Reading the binding surface of an Mth938-like domain, one mutation at a time

The surface to be covered is mostly greasy, built from two helices, neighboring strands and the loops between them. Leucine, isoleucine, alanine and phenylalanine side chains make up much of it, with lysines, arginines and glutamates interspersed. A binder therefore needs both oily side chains and well-matched charges.

The target is an Mth938-like domain-containing protein from bacteria, and the binder is a 70-residue minibinder made of three helices.

Target sequence: MQIAQDTDDSFYKIKCYEKSHIQINEMNYDTSLILSPEKLIAPWEVDLQKLSVHDFELIQALNPKIFLLGTGEKALLPPADIINFFLKLKIGIEFMTTAAACRTFNVLASEKRKVVAGLII

Starting binder sequence: NLVTEVAKEIMKKLQEDPELLEAFKEQAEESLEIGEKAYKEALKNGESTSEAGIQLMLFGAIYRMFKKSQ

Predicted starting complex, target first:
């Protein structure tokens, strides 16, 4: 019996990702954004070339256990001070392509994990 | 090597803060689990898995540096 979708209490689900567009539920977004199972923040004003801790401070208020950072078309290593910021907060940071982050978010949210994704496009 | 340079910066902070070190140890196991999930999803969607492992390479480098300094 397949009932996983019916028992999933995540309000936001990522339907698809293409290079400069993310479809969440029935809406398309063409900016970077922050997403949890219950909240969407768009646009996320972030510049992949100039990442700073300030860009991530709002994640603390969302209080996730896991933060997924989608770094665009290629998986990129964020600066160490960002990694240390999340370590100090006891938030696990994972960085991967934005496409991978979208799929991983859906999996973790369906498992009812406390996950937030920062998706850069 | 950028991974090695980032690992050195993080290792310096871990040596200064025992609570941060414990957080790092806890996160390494969870990172492996999450990485495996991401890998499985890429396979299911017929997508490249070549981006896998950068996080594990980083945590592995930090762990090796930490053990060597003991």
């Amino acid at each position: 019996m397949q009932i996983a979708q019916d028992t999933d209490d995540s309000f936001y689900k990522i339907k698809c990702y293409e290079k400069s567009h993310i479809q969440i539920n029935e809406m398309n977004y063409d900016t970077s954004l922050i997403l949890s199972p219950e909240k969407l923040i768009a646009p996320w004003e972030v510049d992949l070339q100039k990442l700073s801790v300030h860009d991530f401070e709002l994640i603390q208020a969302l209080n996730p256990k896991i933060f997924l950072l989608g770094t665009g078309e290629k998986a990129l290593l964020p600066p160490a001070d960002i990694i240390n910021f999340f370590l100090k907060l006891k938030i696990g940071i994972e960085f991967m392509t934005t496409a991978a982050a979208c799929r991983t978010f859906n999996v973790l949210a369906s498992e009812k994990r406390k996950v937030v994704a920062g998706l850069i496009i | 090597n950028l991974v090695t340079e980032v690992a050195k910066e993080i290792m310096k902070k871990l040596q200064e803060d025992p609570e941060l070190l414990e957080a790092f140890k806890e996160q390494a196991e969870e990172s492996l689990e999450i990485g495996e999930k991401a890998y499985k999803e890429a396979l299911k969607n017929g997508e490249s898995t070549s981006e896998a492992g950068i996080q594990l390479m980083l945590f592995g480098a930090i762990y090796r540096m930490f053990k060597k300094s003991q």

All the structures here are models, and every effect on binding is a computed prediction, not a measurement.

In the starting model, binder helix 1 lays Val6, Glu9 and Ile10 over the target's Leu77, Ala80 and Ile83. Helix 2 sets Leu20 and Phe24 on the target's Leu87, while Glu30 and Glu33 form salt bridges with its Arg113. Helix 3 brings Ile54, Gln55 and Leu58 to the target's Phe95. Each mutant below is compared with the best design so far.

The first mutant has two mutations: alanine in place of Glu33 on helix 2, and isoleucine in place of Leu58 on helix 3. Together they are computed to be strongly unfavorable, so the starting design stays. Glu33 had paired with the target's Arg113, and Leu58 had rested on its Phe95. The model settles on no reliable placement for either new side chain. Alanine cannot form a salt bridge, which probably hurts, but the two effects cannot be separated.

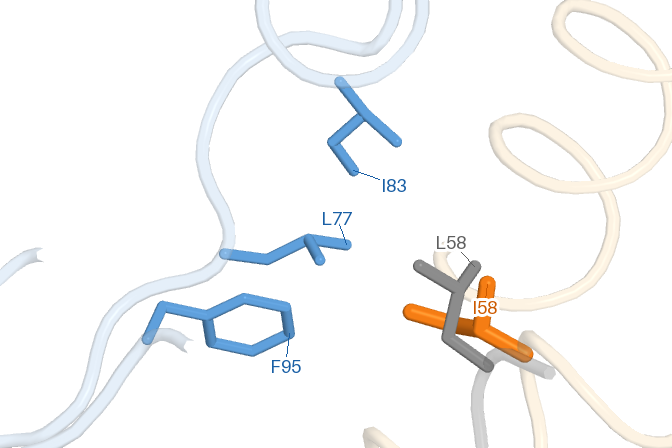
Isoleucine in place of Leu58, near the target's Leu77, Ile83 and Phe95, with the old side chain gray, the new one orange and the target's residues blue. In every panel, a dashed line is a polar contact in that particular model; only those that persist from model to model count as bonds in the text.

Next comes glutamate in place of Gln55, on helix 3. This mutation is computed to be neutral, and it is not carried forward. Gln55 hydrogen-bonds to the backbone of the target's Ile93 and touches Glu94 and Phe95. Glutamate keeps the touching contacts but loses that bond and sits near Glu94, a like charge. The contacts don't explain why this costs nothing, though binder Ile34 does gain contact with the target's Leu108.

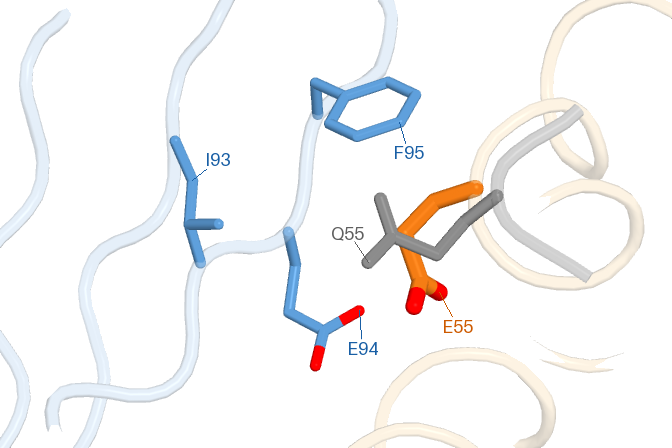
Glutamate in place of Gln55, beside the target's Ile93, Glu94 and Phe95.

Another mutant puts histidine in place of Leu58 on helix 3. The mutation is computed to be unfavorable, and the starting design remains the best so far. Leucine's contact with the target's Phe95 is oily against oily. Histidine has no dependable modelled position here, and its polar ring is probably a poorer match for that greasy neighbor.

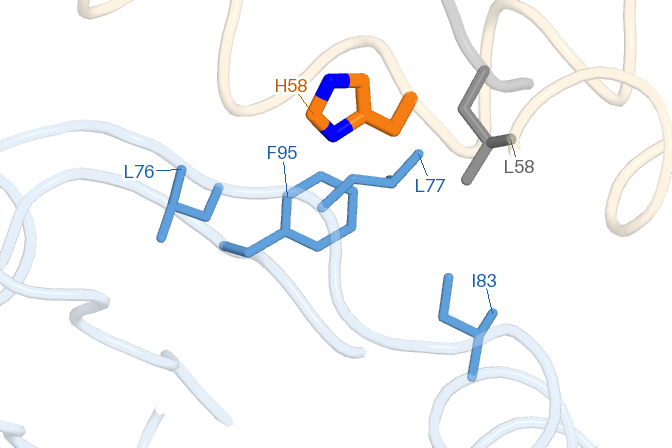
Histidine in place of Leu58, laid onto the earlier design's pose, with the target's Leu76, Leu77, Ile83 and Phe95.

At position 55 again, a mutant carries asparagine in place of Gln55. It is computed to be favorable and becomes the best design so far. The old bond to the backbone of the target's Ile93 gives way to two others, one to the Glu94 side chain and one to the backbone of Phe95, while contact with both residues persists. Asparagine keeps the uncharged amide on a shorter side chain, which probably suits this spot.

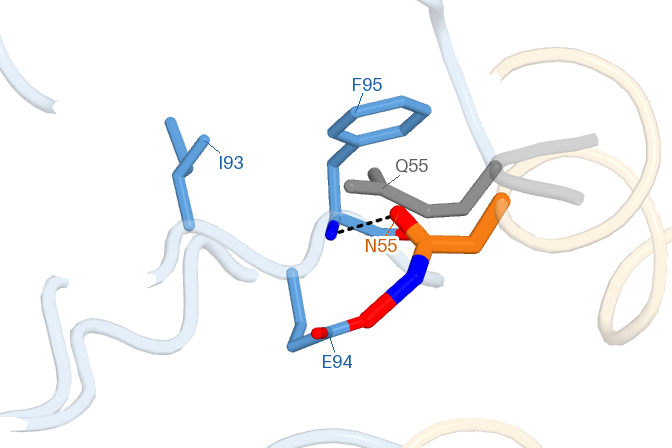
Asparagine in place of Gln55, with the target's Ile93, Glu94 and Phe95.

Two helix 2 mutations then arrive together: lysine in place of Gln27 and aspartate in place of Asn45. The pair is computed to be favorable, and both are carried forward. Gln27 had bonded to the backbone of the target's Lys90 and Gly92; lysine reaches the backbone of Lys65 and Lys90. Asn45 had only rested on the target's Arg103, whereas aspartate adds a salt bridge to it and a bond to the backbone of Ala100. Opposite charges plausibly help at position 45, but the pair's gain cannot be divided. Nearby, binder Glu47 trades its own salt bridge with Arg103 for a bond to Thr97.

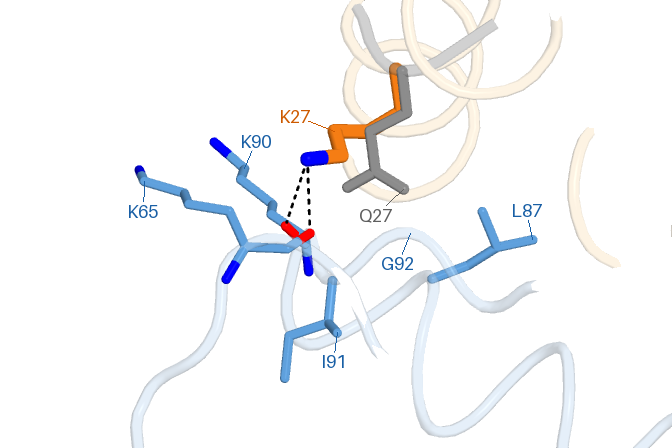
Lysine in place of Gln27, near the target's Lys65, Leu87, Lys90, Ile91 and Gly92.

The same two positions change again, with tyrosine in place of Lys27 and asparagine in place of Asp45. This double mutant is computed to be strongly unfavorable and is set aside. Tyrosine touches the target's Gly92 and bonds to Glu94, but lysine's backbone bonds to Lys65 and Lys90 are gone. Asparagine still rests on Arg103 without the salt bridge, as expected for a side chain with no charge. How much each mutation contributes is not clear from this mutant.

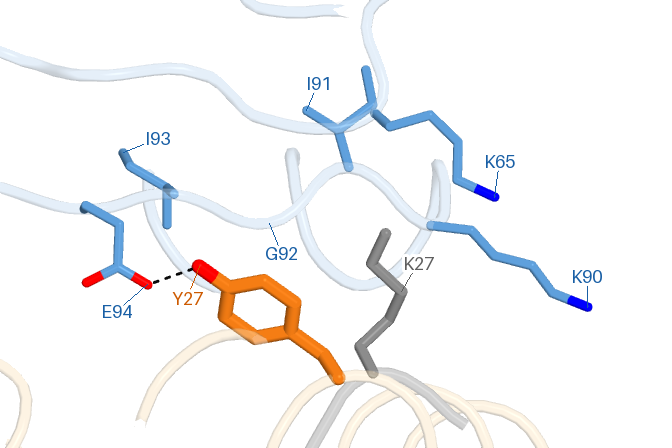
Tyrosine in place of Lys27, with the target's Lys65, Lys90, Ile91, Gly92, Ile93 and Glu94.

Further along helix 2, a mutant has asparagine in place of Ser31. It is computed to be strongly favorable, and it takes over as the best design so far. Serine made one hydrogen bond, to the target's Glu94. Asparagine keeps that bond and adds another to the backbone of Ile93, probably because its larger polar side chain can serve both.

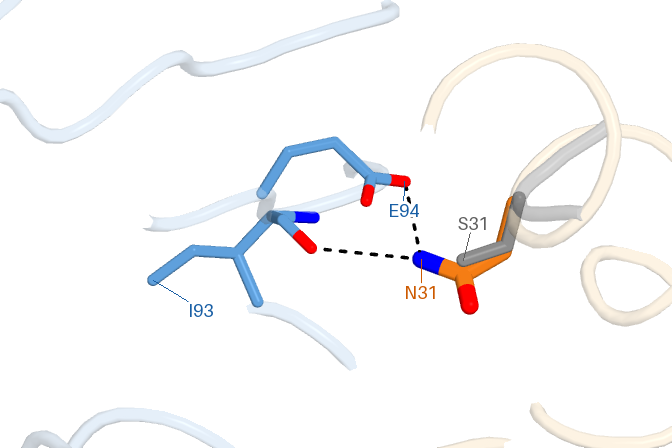
Asparagine in place of Ser31, beside the target's Ile93 and Glu94.

Now tyrosine in place of Lys27 is tried alone. By itself it is computed to be unfavorable, and lysine stays. Lys27 bonds to the backbone of the target's Lys90 and touches Lys90 and Ile91; tyrosine only touches Lys90. Elsewhere, binder Phe24 loses Leu87 and Asn31 loses its bond to the Ile93 backbone. The bulkier, uncharged ring probably fits less well among these contacts.

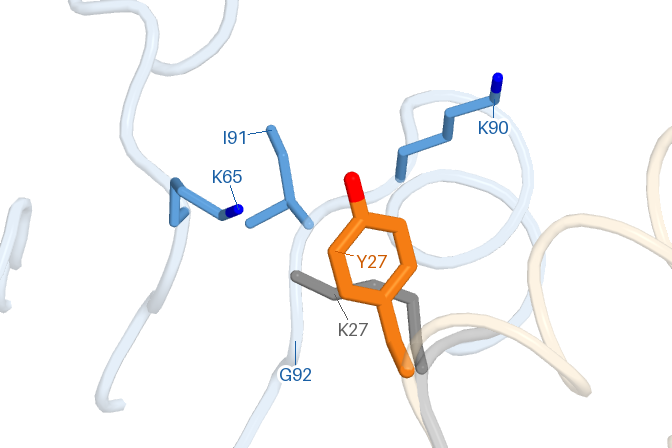
Tyrosine in place of Lys27, near the target's Lys65, Lys90, Ile91 and Gly92.

Near the start of helix 2, isoleucine replaces Leu20. The mutation is computed to be unfavorable, so Leu20 is kept. Leucine touches the target's Asn84, Leu87 and Lys88, and isoleucine loses Asn84. Binder Asp17 also gives up its salt bridge with Lys88. The two side chains are equally oily, so their different shapes are the likelier cause.

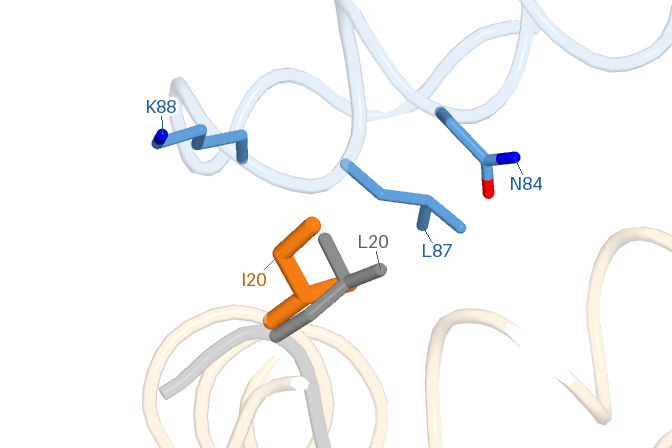
Isoleucine in place of Leu20, with the target's Asn84, Leu87 and Lys88.

On helix 3, one mutant has glutamine in place of Glu51. This is computed to be favorable, and the mutation joins the best design so far. Both side chains touch the target's Ala75 and bond to its backbone; glutamine also touches Lys74. That extra contact may help, though it is a modest change, and glutamine achieves it without a charge.

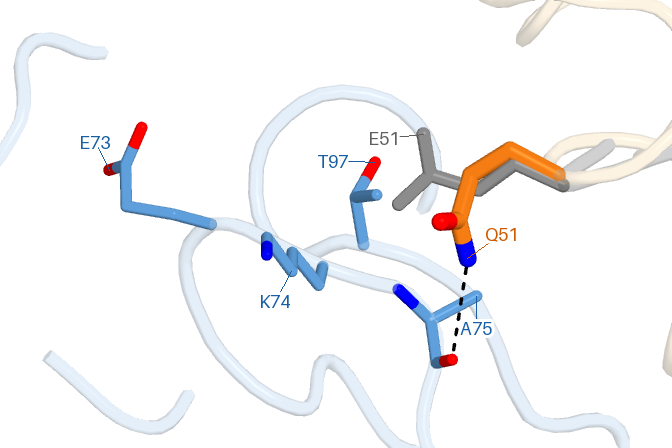
Glutamine in place of Glu51, near the target's Glu73, Lys74, Ala75 and Thr97.

Aspartate in place of Glu33, on helix 2, comes next. It is computed to be strongly unfavorable and is not kept. The salt bridge with the target's Arg113 survives in the model, so the direct contact doesn't account for the size of the loss. Aspartate is shorter, which may make the pairing less comfortable. At a distance, binder Ala23 loses Leu87 and Asn31 loses Glu94.

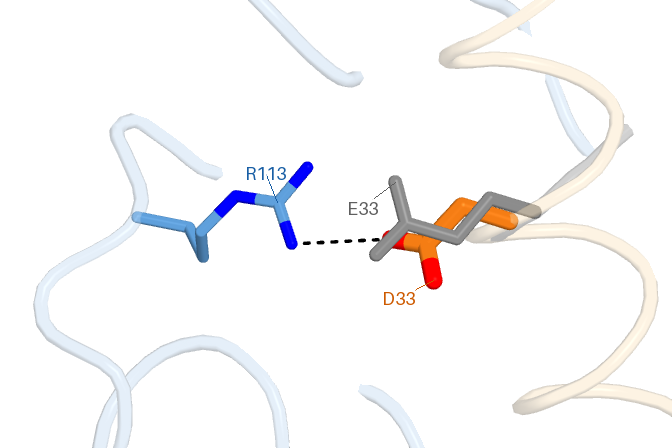
Aspartate in place of Glu33, facing the target's Arg113.

Tyrosine in place of Lys27 returns, this time with Gln51 present. It is computed to be strongly unfavorable, and Lys27 stays once more. Lysine's bond to the backbone of the target's Lys65 and its contact with Ile91 disappear, leaving tyrosine against Lys90. The ring again appears to be a poor substitute for a long, charged chain.

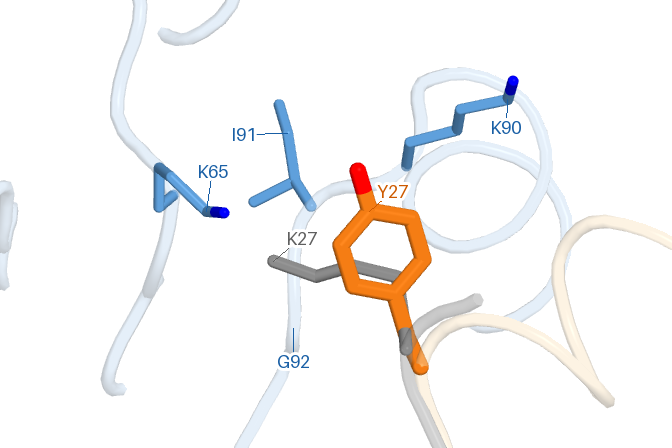
Tyrosine in place of Lys27, with Gln51 in the binder and the target's Lys65, Lys90, Ile91 and Gly92.

Back on helix 3, a mutant carries leucine in place of Asn55. The mutation is computed to be strongly unfavorable, and asparagine is retained. Leucine keeps contact with the target's Phe95 but loses the bonds to Glu94 and to the Phe95 backbone. An oily side chain cannot make those bonds, which probably explains much of the loss.

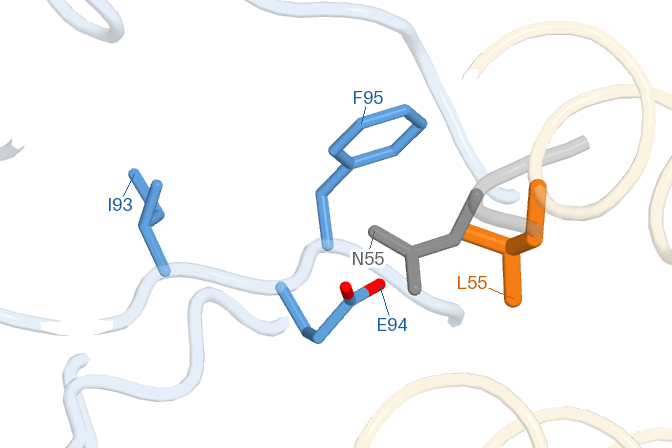
Leucine in place of Asn55, beside the target's Ile93, Glu94 and Phe95.

Lysine in place of Gln51 tests the same helix nearer its start. It is computed to be strongly unfavorable and goes no further. Glutamine's contacts with the target's Lys74 and Ala75, including the bond to the Ala75 backbone, shrink to a faint touch on Ala75. A positive charge near Lys74 is probably unwelcome.

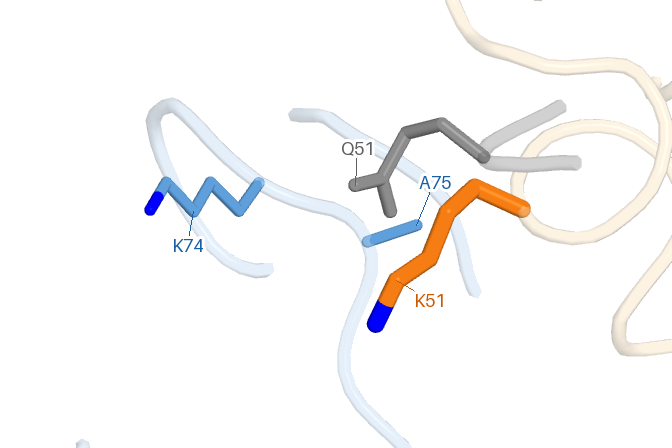
Lysine in place of Gln51, near the target's Lys74 and Ala75.

On helix 2, histidine takes the place of Glu26. This mutant is computed to be strongly unfavorable, leaving the best design so far unchanged. Glu26 forms a salt bridge with the target's Lys90, and histidine holds no lasting contact with the target. Losing the negative charge opposite a lysine is the likely reason.

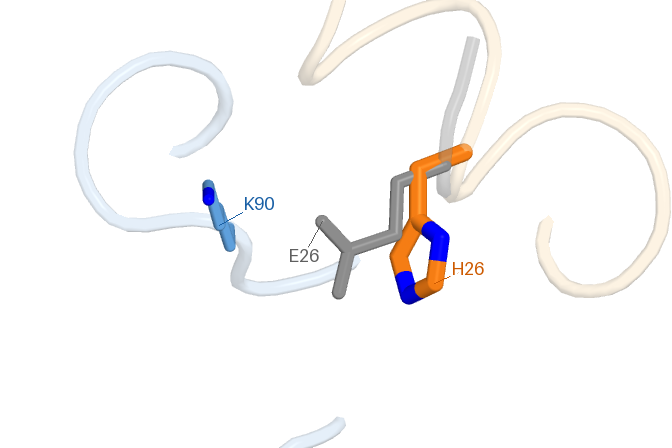
Histidine in place of Glu26, facing the target's Lys90.

A double mutant follows, with tryptophan in place of Glu19 on helix 2 and tyrosine in place of Phe59 on helix 3. It is computed to be unfavorable and is dropped. Glu19 had scarcely met the target's Lys88, and tryptophan finds no stable partner. Phe59 had lain against Ile83, Ile93 and Phe95; tyrosine instead bonds to the Ile93 backbone. Tyrosine's added polarity may suit this oily pocket poorly, but the mutations are not separated.

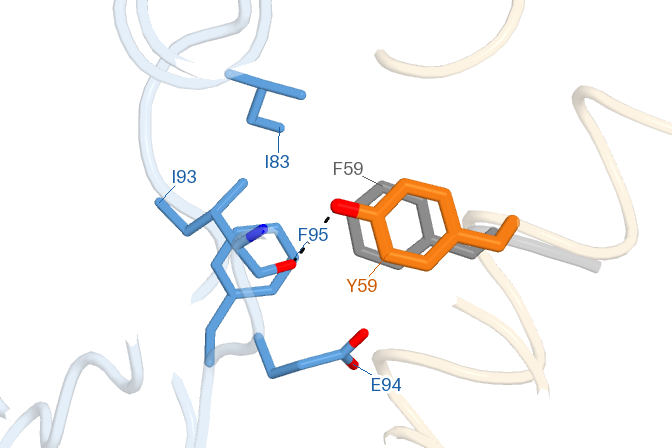
Tyrosine in place of Phe59, with the target's Ile83, Ile93, Glu94 and Phe95.

Helix 1 now changes, with phenylalanine in place of Val3. The mutation is computed to be strongly unfavorable, and valine stays. Either side chain only grazes the target's Leu77, so the local contacts don't explain the result. Farther off, binder Ile10 loses Ala80, Ala23 loses Leu87 and Asn31 loses Glu94.

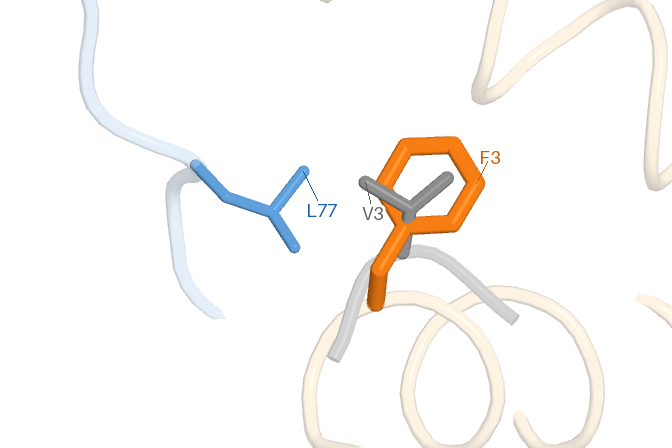
Phenylalanine in place of Val3, near the target's Leu77.

Another pair puts leucine in place of Ala42 on helix 2 and methionine in place of Phe59 on helix 3. Together they are computed to be strongly unfavorable, and neither is kept. Ala42 had made only slight contact with the target's Ala100, while Phe59 had broad oily contacts. Neither replacement has a trustworthy modelled position, so the contacts can't assign the loss.

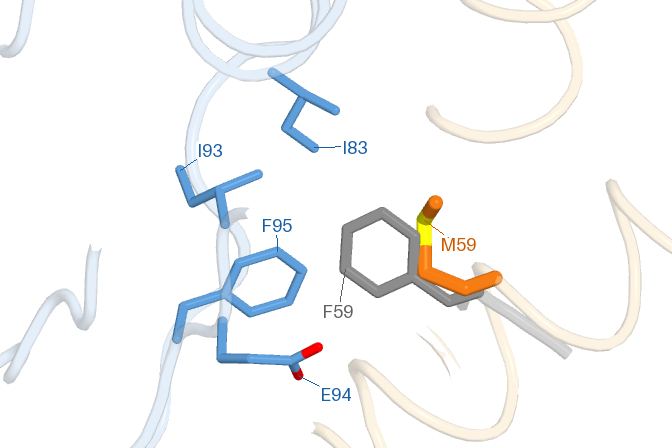
Methionine in place of Phe59, with the target's Ile83, Ile93, Glu94 and Phe95.

One more double mutant has glutamine in place of Glu41 on helix 2 and tyrosine in place of Phe59 on helix 3. It is computed to be strongly unfavorable and is not carried forward. Glutamine stays on the target's Arg103 but exchanges Val107 for Thr104, and it lacks the negative charge that probably suits Arg103. Tyrosine again swaps its oily contacts for a bond to the Ile93 backbone. The shares of the two remain unknown.

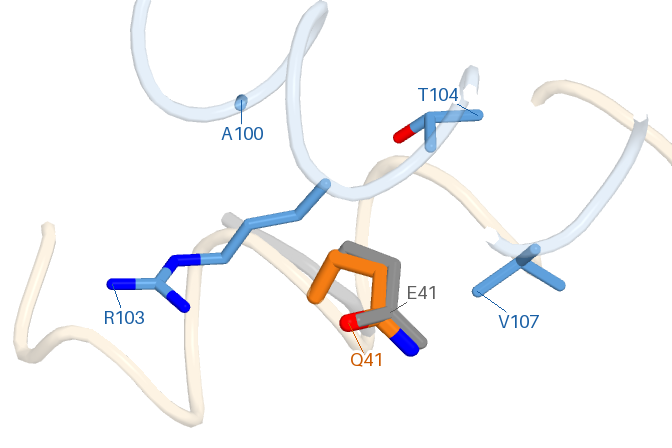
Glutamine in place of Glu41, near the target's Ala100, Arg103, Thr104 and Val107.

The overall best is therefore the mutant that gained Gln51. It carries five mutations from the start: Lys27, Asn31, Asp45, Gln51 and Asn55. Together they are computed to be strongly favorable, and the modelled interface is a confident one.

Final binder sequence: NLVTEVAKEIMKKLQEDPELLEAFKEKAEENLEIGEKAYKEALKDGESTSQAGINLMLFGAIYRMFKKSQ

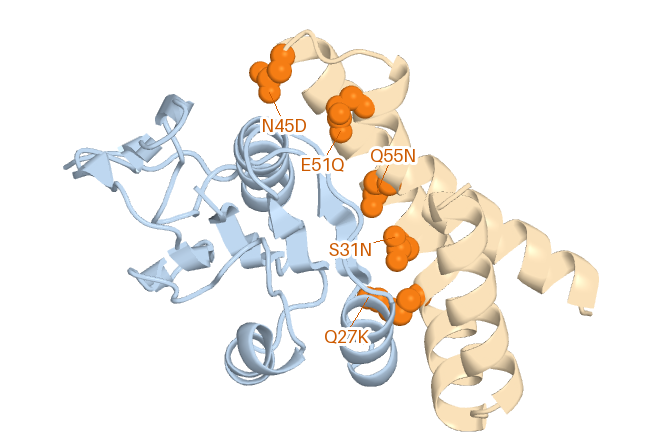
The whole final complex, target pale blue and binder pale orange, with the side chains that differ from the start as orange spheres.

What does this target want from a binder? The predictions favor an oily core: Val6 and Ile10 over the target's Leu77, Ala80 and Ile83, Leu20 and Phe24 on Leu87, and Leu58 and Phe59 around Phe95. Leucine outdoes isoleucine at 20 and histidine at 58. Phe59 looks worth keeping, although its replacements were only tried alongside other mutations.

Around that core, the predictions favor negative side chains opposite the target's positive ones: Glu26 toward Lys90 and Glu33 toward Arg113, where even aspartate is predicted to fall short. Asp45 toward Arg103 fits the same pattern, but its benefit was never isolated. At 27, lysine is predicted to beat tyrosine, while its advantage over glutamine is also unisolated.

Near the target's Ile93, Glu94 and Phe95, compact amides do best: asparagine at both 31 and 55. At 51, an uncharged glutamine is preferred to glutamate or lysine. The predictions advise against an oily side chain at 55, a positive charge near Lys74, and the loss of a negative charge facing Lys90. Val3 is a caution: even a position that hardly touches the target can matter, for reasons the contacts don't reveal.